The surface this binder covers is a patchwork of loops and helices, with exposed aromatic and aliphatic side chains scattered among charged ones. It belongs to a DUF218 domain-containing protein from Corynebacterium, and the binder is a 94-residue helical minibinder. All structures and binding effects here are computed, not measured.

Target sequence: MEHELGPIVILGAAQYDGRPSKVLQARLNAALALGTDRHFVTTGSNLPGDRFTEAGVAARYLEVRGATHITALREGHTTGEELDAVKRAFPDIKDITLVTDPYHAPRAWLIARRHGFRATTVTAKDCPIHFPQASWFRCVIHEVGGILALVIPGLTPALHRLERIMRPNWSARHDQLERE

Starting binder: QEEEDLRDLARGFVRSAYLLALSLFPSFHEYFFEQRPRLFLRLYERYGGEDPEEFAEKFGAAFKTQLPRHPFYLDDMDDEDAEAMLRKLIRIVR

Backbone model:
Amino acid sequence: MEHELGPIVILGAAQYDGRPSKVLQARLNAALALGTDRHFVTTGSNLPGDRFTEAGVAARYLEVRGATHITALREGHTTGEELDAVKRAFPDIKDITLVTDPYHAPRAWLIARRHGFRATTVTAKDCPIHFPQASWFRCVIHEVGGILALVIPGLTPALHRLERIMRPNWSARHDQLERE
Amino acid sequence: QEEEDLRDLARGFVRSAYLLALSLFPSFHEYFFEQRPRLFLRLYERYGGEDPEEFAEKFGAAFKTQLPRHPFYLDDMDDEDAEAMLRKLIRIVR
């Protein structure tokens, strides 16, 4: 008895004016390694004034590299919103394969489960962010905070208020650099 | 009572994690000035020509809208990526 494999969902990550970030590229390469004949679903929107979406940049990357069944969902600014877009586009699909960064996989899986998906995670082996880089620790701390915000009601508004208050002061930093 | 104690613990952890995260996510000025000073100076000379605080405020605000989602940009971007991002920020600010 065979089970139909769900679509490969690639969550959005940074793109720089049409250039996929190295993190996004690593996710896409891991997705391609699962088979170019699979159904790829790319997600992620843009910001006002941005001429490229994360989903579109990802889809082009896959297309150039031999993928033939690609759905680009140019929606979502968060993992949750991106998975909402997948659910709306494919309401009858419950099984998905999430391709993401090793450090993001736990939070992405939890969000997918909360959206009603049965998700299998595949992590990007070539992710440029790895232990013991400083950026790896920043990513892990970000992910821990995100998981806590999912588990403990009311934390998300508090995090946004604290971020606004605790941001480094540009004017003070600028004055310091001018004195040097 | 028990719920209030749990909320107090969560607030303490969130505050500590948030402060640590802020120390790891630099502002627009800190990132480009410290990591790519030549690119920052060219940007300032070409587009900043007026008040340096106004320039920093405009670009800092735009840069922050790009940051909260992707904490890896410091080690991910090469010079071409950074230039592409700056060209995007210039379009957004104009």

At the start, the binder's fourth helix lays Phe72 against the target's Val23, Ile129 and Cys139, while its Arg69 forms salt bridges with the target's Glu54 and Glu82. The fifth helix covers the target's Tyr16 and nearby charges. The starting design serves as the current lead until a variant beats it.

The first variant carries L19M, L24T, Y73F and K88E; predicted binding is greatly diminished. The binder's Lys88 had a salt bridge with the target's Asp50, which glutamate cannot make. But the variant has no reliable modelled pose, so blame cannot be assigned to one edit.

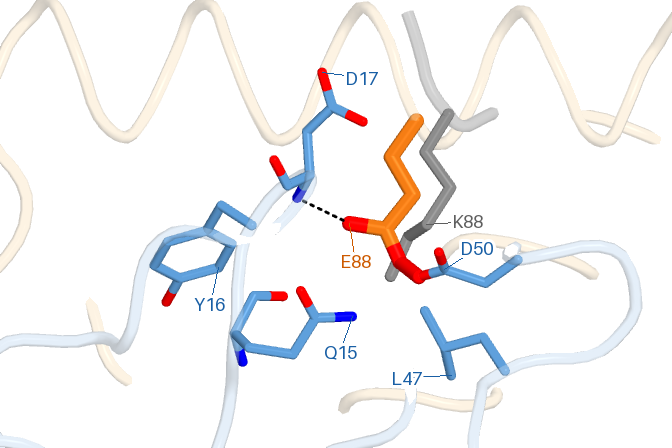
K88E near the target's Asp17 and Asp50, with the old side chain gray, the new one orange and target residues blue. Dashes in these pictures mark polar contacts in a single prediction; the text goes by what most predictions agree on, which may be fewer bonds.

What L19V, E30Q, D75N and K88Y do together is reduce predicted binding. They remove the charges behind two salt bridges, binder Asp75 to target Arg138 and binder Lys88 to target Asp50. That may be the cost, though the pose is again uncertain.

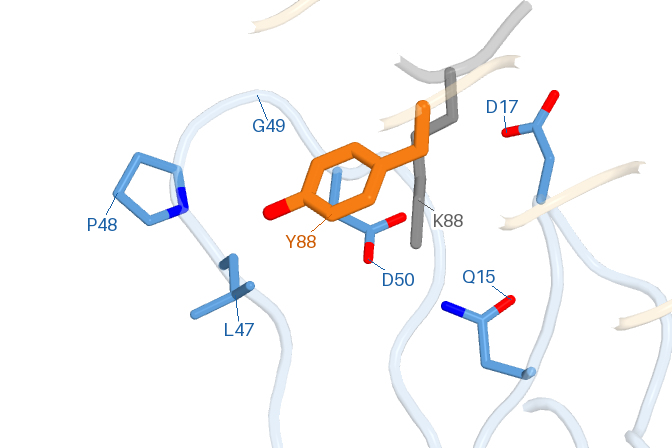
K88Y near the target's Asp17 and Asp50, with the variant laid onto the earlier design's pose.

Next come M85Q and I92S, and predicted affinity worsens sharply. The binder's Met85 rested on the target's Tyr16, and its Ile92 on the target's Gly49. Both replacements are polar and probably offer poorer packing, but there is no trustworthy pose to check.

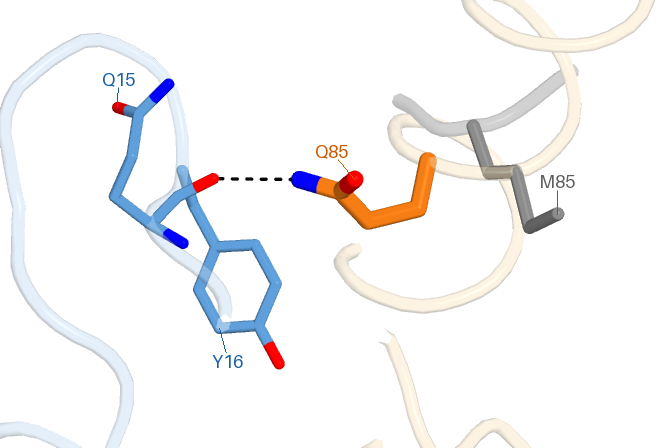
M85Q beside the target's Gln15 and Tyr16.

With E53H and M77W, modelled binding is diminished. Only the binder's Met77 had a steady contact, with the target's Tyr16. A rigid tryptophan may fit badly where flexible methionine sat, although the variant's placement is unresolved.

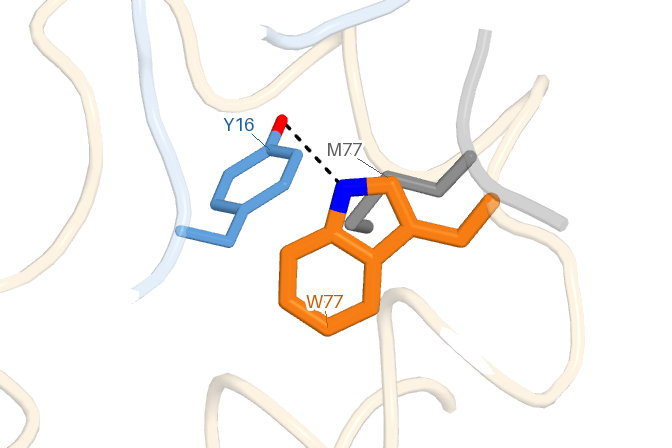
M77W beside the target's Tyr16.

What F13L and L22I do is leave predicted binding about where it was. These hydrophobic swaps in the binder's first helix make no lasting target contact before or after. The pose shifts, and the current lead stays.

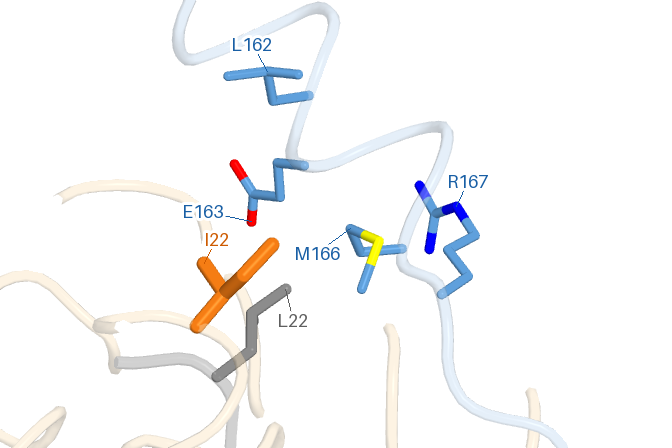
L22I with the target's Leu162, Glu163, Met166 and Arg167.

Pair P71F with K88Y, and predicted affinity worsens. The binder's Tyr88 still lies against the target's Asp17 and Asp50, but a hydrogen bond to Asp50 replaces the salt bridge. Binder Phe71 loses proline's faint touch on the target's Arg138, so the added ring finds no steady partner.

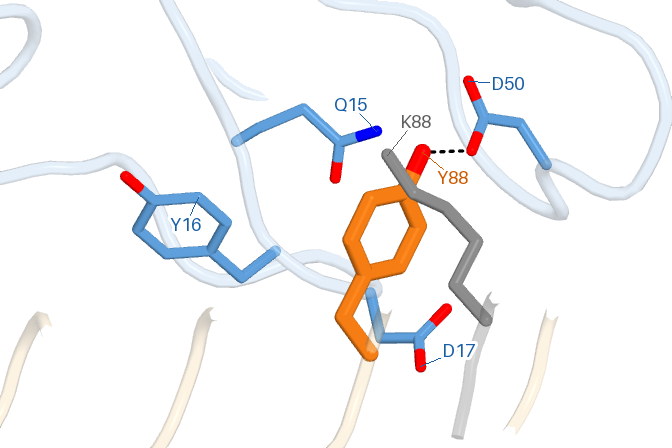
K88Y with the target's Tyr16, Asp17 and Asp50.

The next variant has R7A and M85F; predicted binding is enhanced, and it becomes the current lead. The binder's Phe85 packs against the target's Tyr16, as methionine did, and a broad aromatic face plausibly suits that ring better. Binder position 7 has no steady target contact either way, but the pose shifts and neither edit is tested alone.

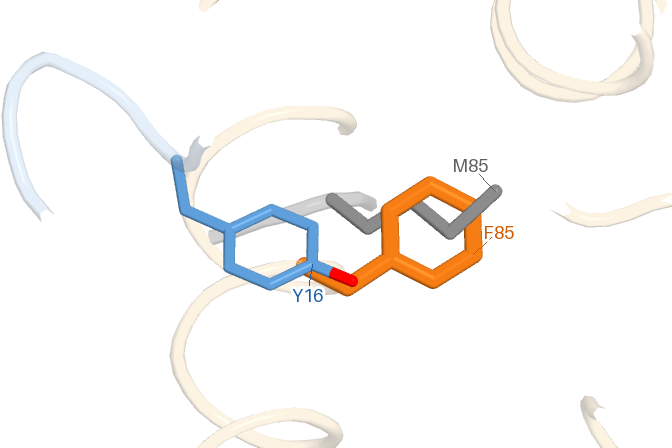
M85F beside the target's Tyr16.

What P26I and R69E do is cut predicted binding drastically. The binder's Arg69 had bridged the target's Glu54 and Glu82 while packing against Ala13, Ala14 and Leu47. Glutamate instead hydrogen-bonds to the target's Thr79 and puts negative charge near Glu82. That reversal likely outweighs the packing of binder Ile26 against the target's Trp170.

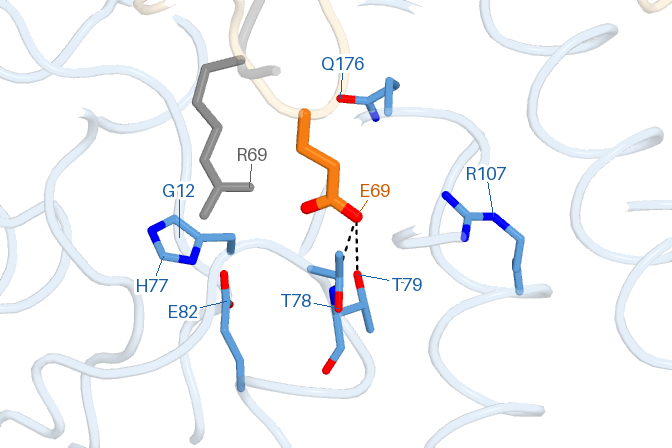
R69E among the target's Gly12, His77, Thr79 and Glu82.

With L74F and F85V, computed affinity drops. The binder's Val85 still reaches the target's Tyr16, but with less surface than phenylalanine, consistent with a preference for a ring here. Binder Phe74 makes no steady contact, and as the pose moves, binder His70 loses its hydrogen bond to the same tyrosine.

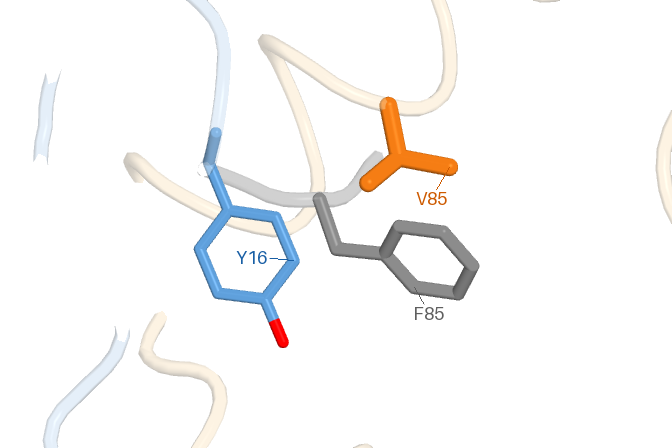
F85V beside the target's Tyr16.

A variant combines P68V, D75N, D78Y and D81T; predicted binding is greatly diminished. Three binder aspartates disappear: Asp75 paired with the target's Arg138, Asp78 lay against its Lys22, and Asp81 paired with its Arg19. Losing so much complementary charge is a likely cause, though no dependable pose emerges. The binder's Pro68, which touched the target's Leu47, is gone too.

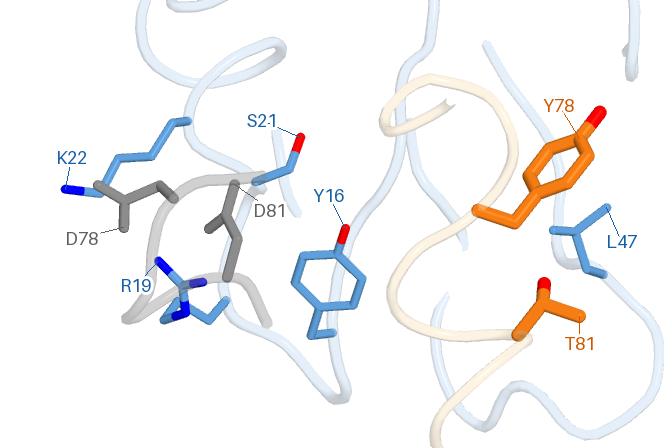
D81T and D78Y near the target's Arg19, Ser21 and Lys22, with the variant laid onto the earlier design's pose.

What L24Y and Q66L do is weaken expected binding. The binder's Gln66 packed against the target's Leu47 and hydrogen-bonded to the backbone of Pro48. Leucine's side chain cannot make that bond, and it only grazes Leu47. Binder Tyr24 adds just a glancing contact with the target's Arg167.

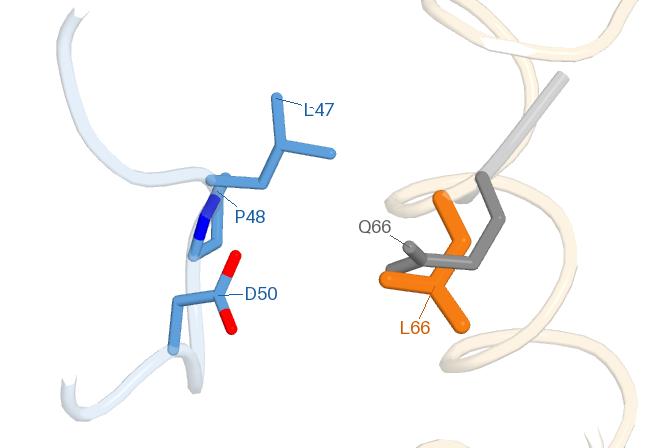
Q66L near the target's Leu47, Pro48 and Asp50.

Take D76P with D78R, and predicted affinity worsens. The binder's Asp76 hydrogen-bonded to both the side chain and backbone of the target's Ser135, and proline keeps neither bond. Binder Arg78 leaves the target's Lys22 for Pro128, perhaps because two positive charges make poor neighbors.

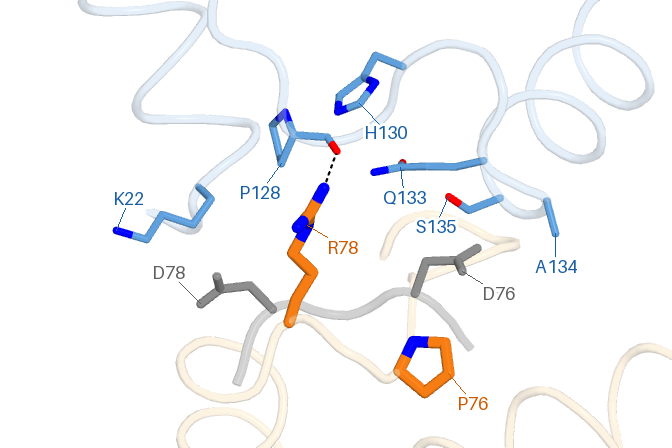
D76P and D78R near the target's Lys22, Pro128, Gln133 and Ser135.

The following variant carries H70N and K88D; modelled binding is enhanced, and both edits enter the current lead. The local contacts don't explain this. The binder's Asn70 loses histidine's hydrogen bond to the target's Tyr16, and its Asp88 trades a salt bridge for like charges at the target's Asp17 and Asp50.

The gain may come from the shifted pose, which engages the binder's first helix: its Arg15, Tyr18 and Leu19 meet the target's Leu177, Arg138 and His174, respectively. Evidently a negative charge at binder position 88 can be tolerated.

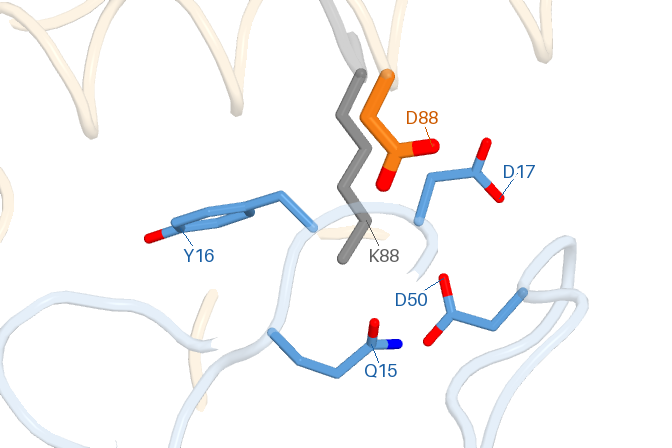
K88D with the target's Tyr16, Asp17 and Asp50.

What L20I, Y73M, D76E and F85M do is lower predicted binding steeply. The binder loses two aromatic rings at the interface. Its Met73 retains the target's Val23 and Ile129 but misses Pro128, and its Met85 returns a flexible chain to the target's Tyr16. Binder Glu76 still hydrogen-bonds to the target's Ser135, though no longer to its backbone, and binder Tyr18 loses its bond to the target's Arg138. The damage may well be shared.

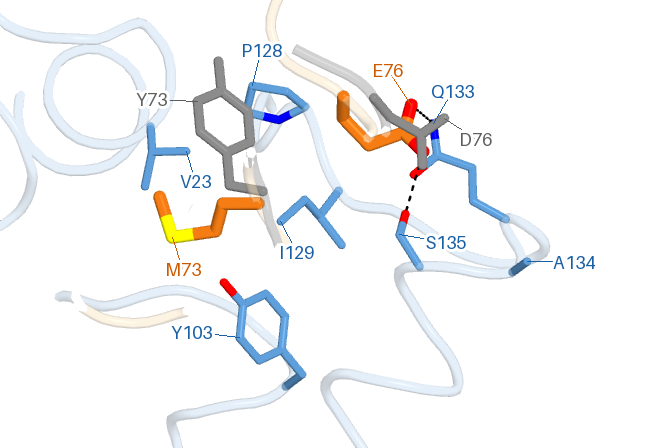
D76E and Y73M near the target's Val23, Pro128, Ile129, Gln133 and Ser135.

With S16F and A21K, expected affinity falls. The binder's Lys21 gains packing against the target's Trp170, while its Phe16 finds no steady partner. The pose shifts and the first helix loses the target's Leu177 and His174, which may offset the new contact.

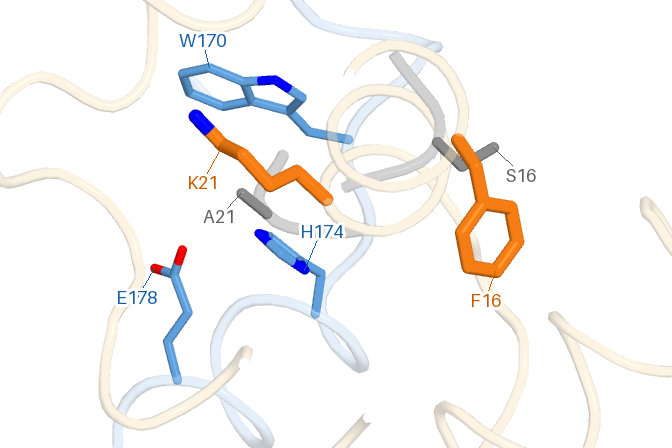
A21K and S16F near the target's Trp170, His174 and Glu178.

Next is a variant with L20F, F25H, P71E and F72H; predicted binding is enhanced, making it the current lead. Of the four binder residues, only His72 has a steady contact, touching the target's Cys139 where phenylalanine lay against Arg138 and His142. The benefit may be indirect: in the new pose, binder Arg69 regains packing with the target's Ala14, Leu47 and Glu54. The contacts with target Leu177 and His174 vanish here too, so they seem dispensable.

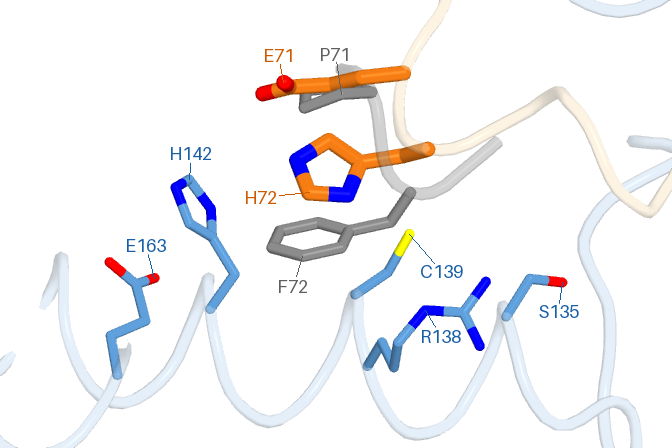
F72H and P71E near the target's Arg138, Cys139 and His142.

What A21V and L24R do is boost predicted binding, and both are kept. The binder's Val21 packs against the target's Trp170, which alanine did not. Its Arg24 turns leucine's light touch into packing on the target's Pro168 and a hydrogen bond to the backbone of Ile165. Lysine at binder position 21 also reached Trp170, so that contact alone does not guarantee a gain.

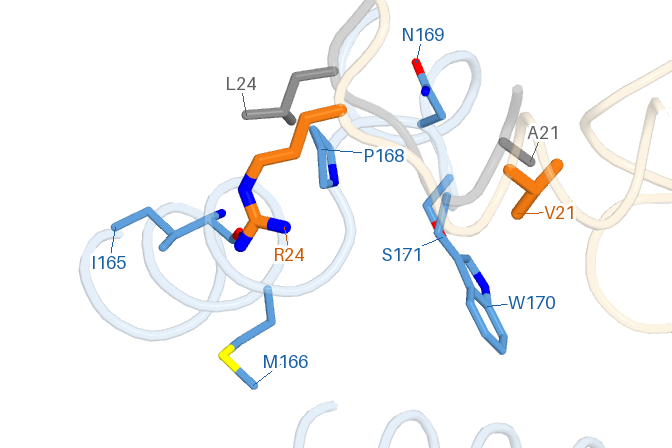
L24R and A21V near the target's Ile165, Pro168, Asn169 and Trp170.

This last variant is the best overall, with a confidently modelled interface and far better predicted binding than the start. It carries R7A, L20F, A21V, L24R, F25H, H70N, P71E, F72H, M85F and K88D.

Final binder: QEEEDLADLARGFVRSAYLFVLSRHPSFHEYFFEQRPRLFLRLYERYGGEDPEEFAEKFGAAFKTQLPRNEHYLDDMDDEDAEAFLRDLIRIVR

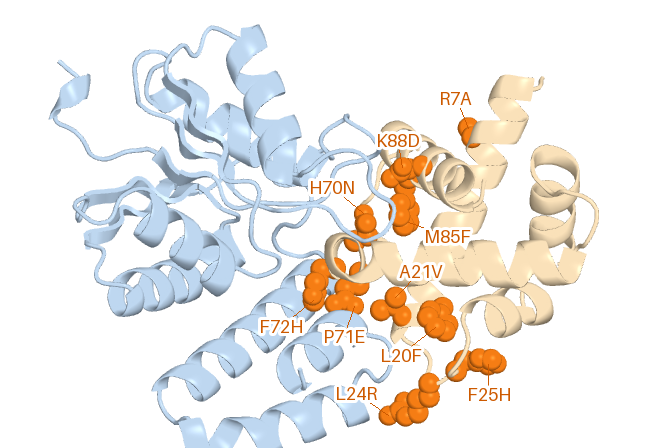
The final complex, with the target pale blue, the binder pale orange and side chains that differ from the start as orange spheres.

For this target, the predictions favor a binder with arginine at 69, facing the target's Glu54 and Glu82, and aromatic rings at 73 and 85, against the target's Val23, Pro128 and Ile129 and its Tyr16, respectively. They favor hydrogen-bonding side chains at binder positions 66 and 76, for the target's Pro48 and Ser135, and acidic ones at 78, 80 and 81, for its Arg19 and Lys22.

A further patch, around the target's Pro168, Asn169 and Trp170, appears to suit binder Val21 and Arg24, with nearby binder backbone hydrogen-bonding to Asn169. The predictions argue against reversing the charge at binder position 69, stripping the aspartates from the loop and start of the fifth helix, or giving up the rings at 73 and 85. Since every edit came with others, these preferences remain inferences.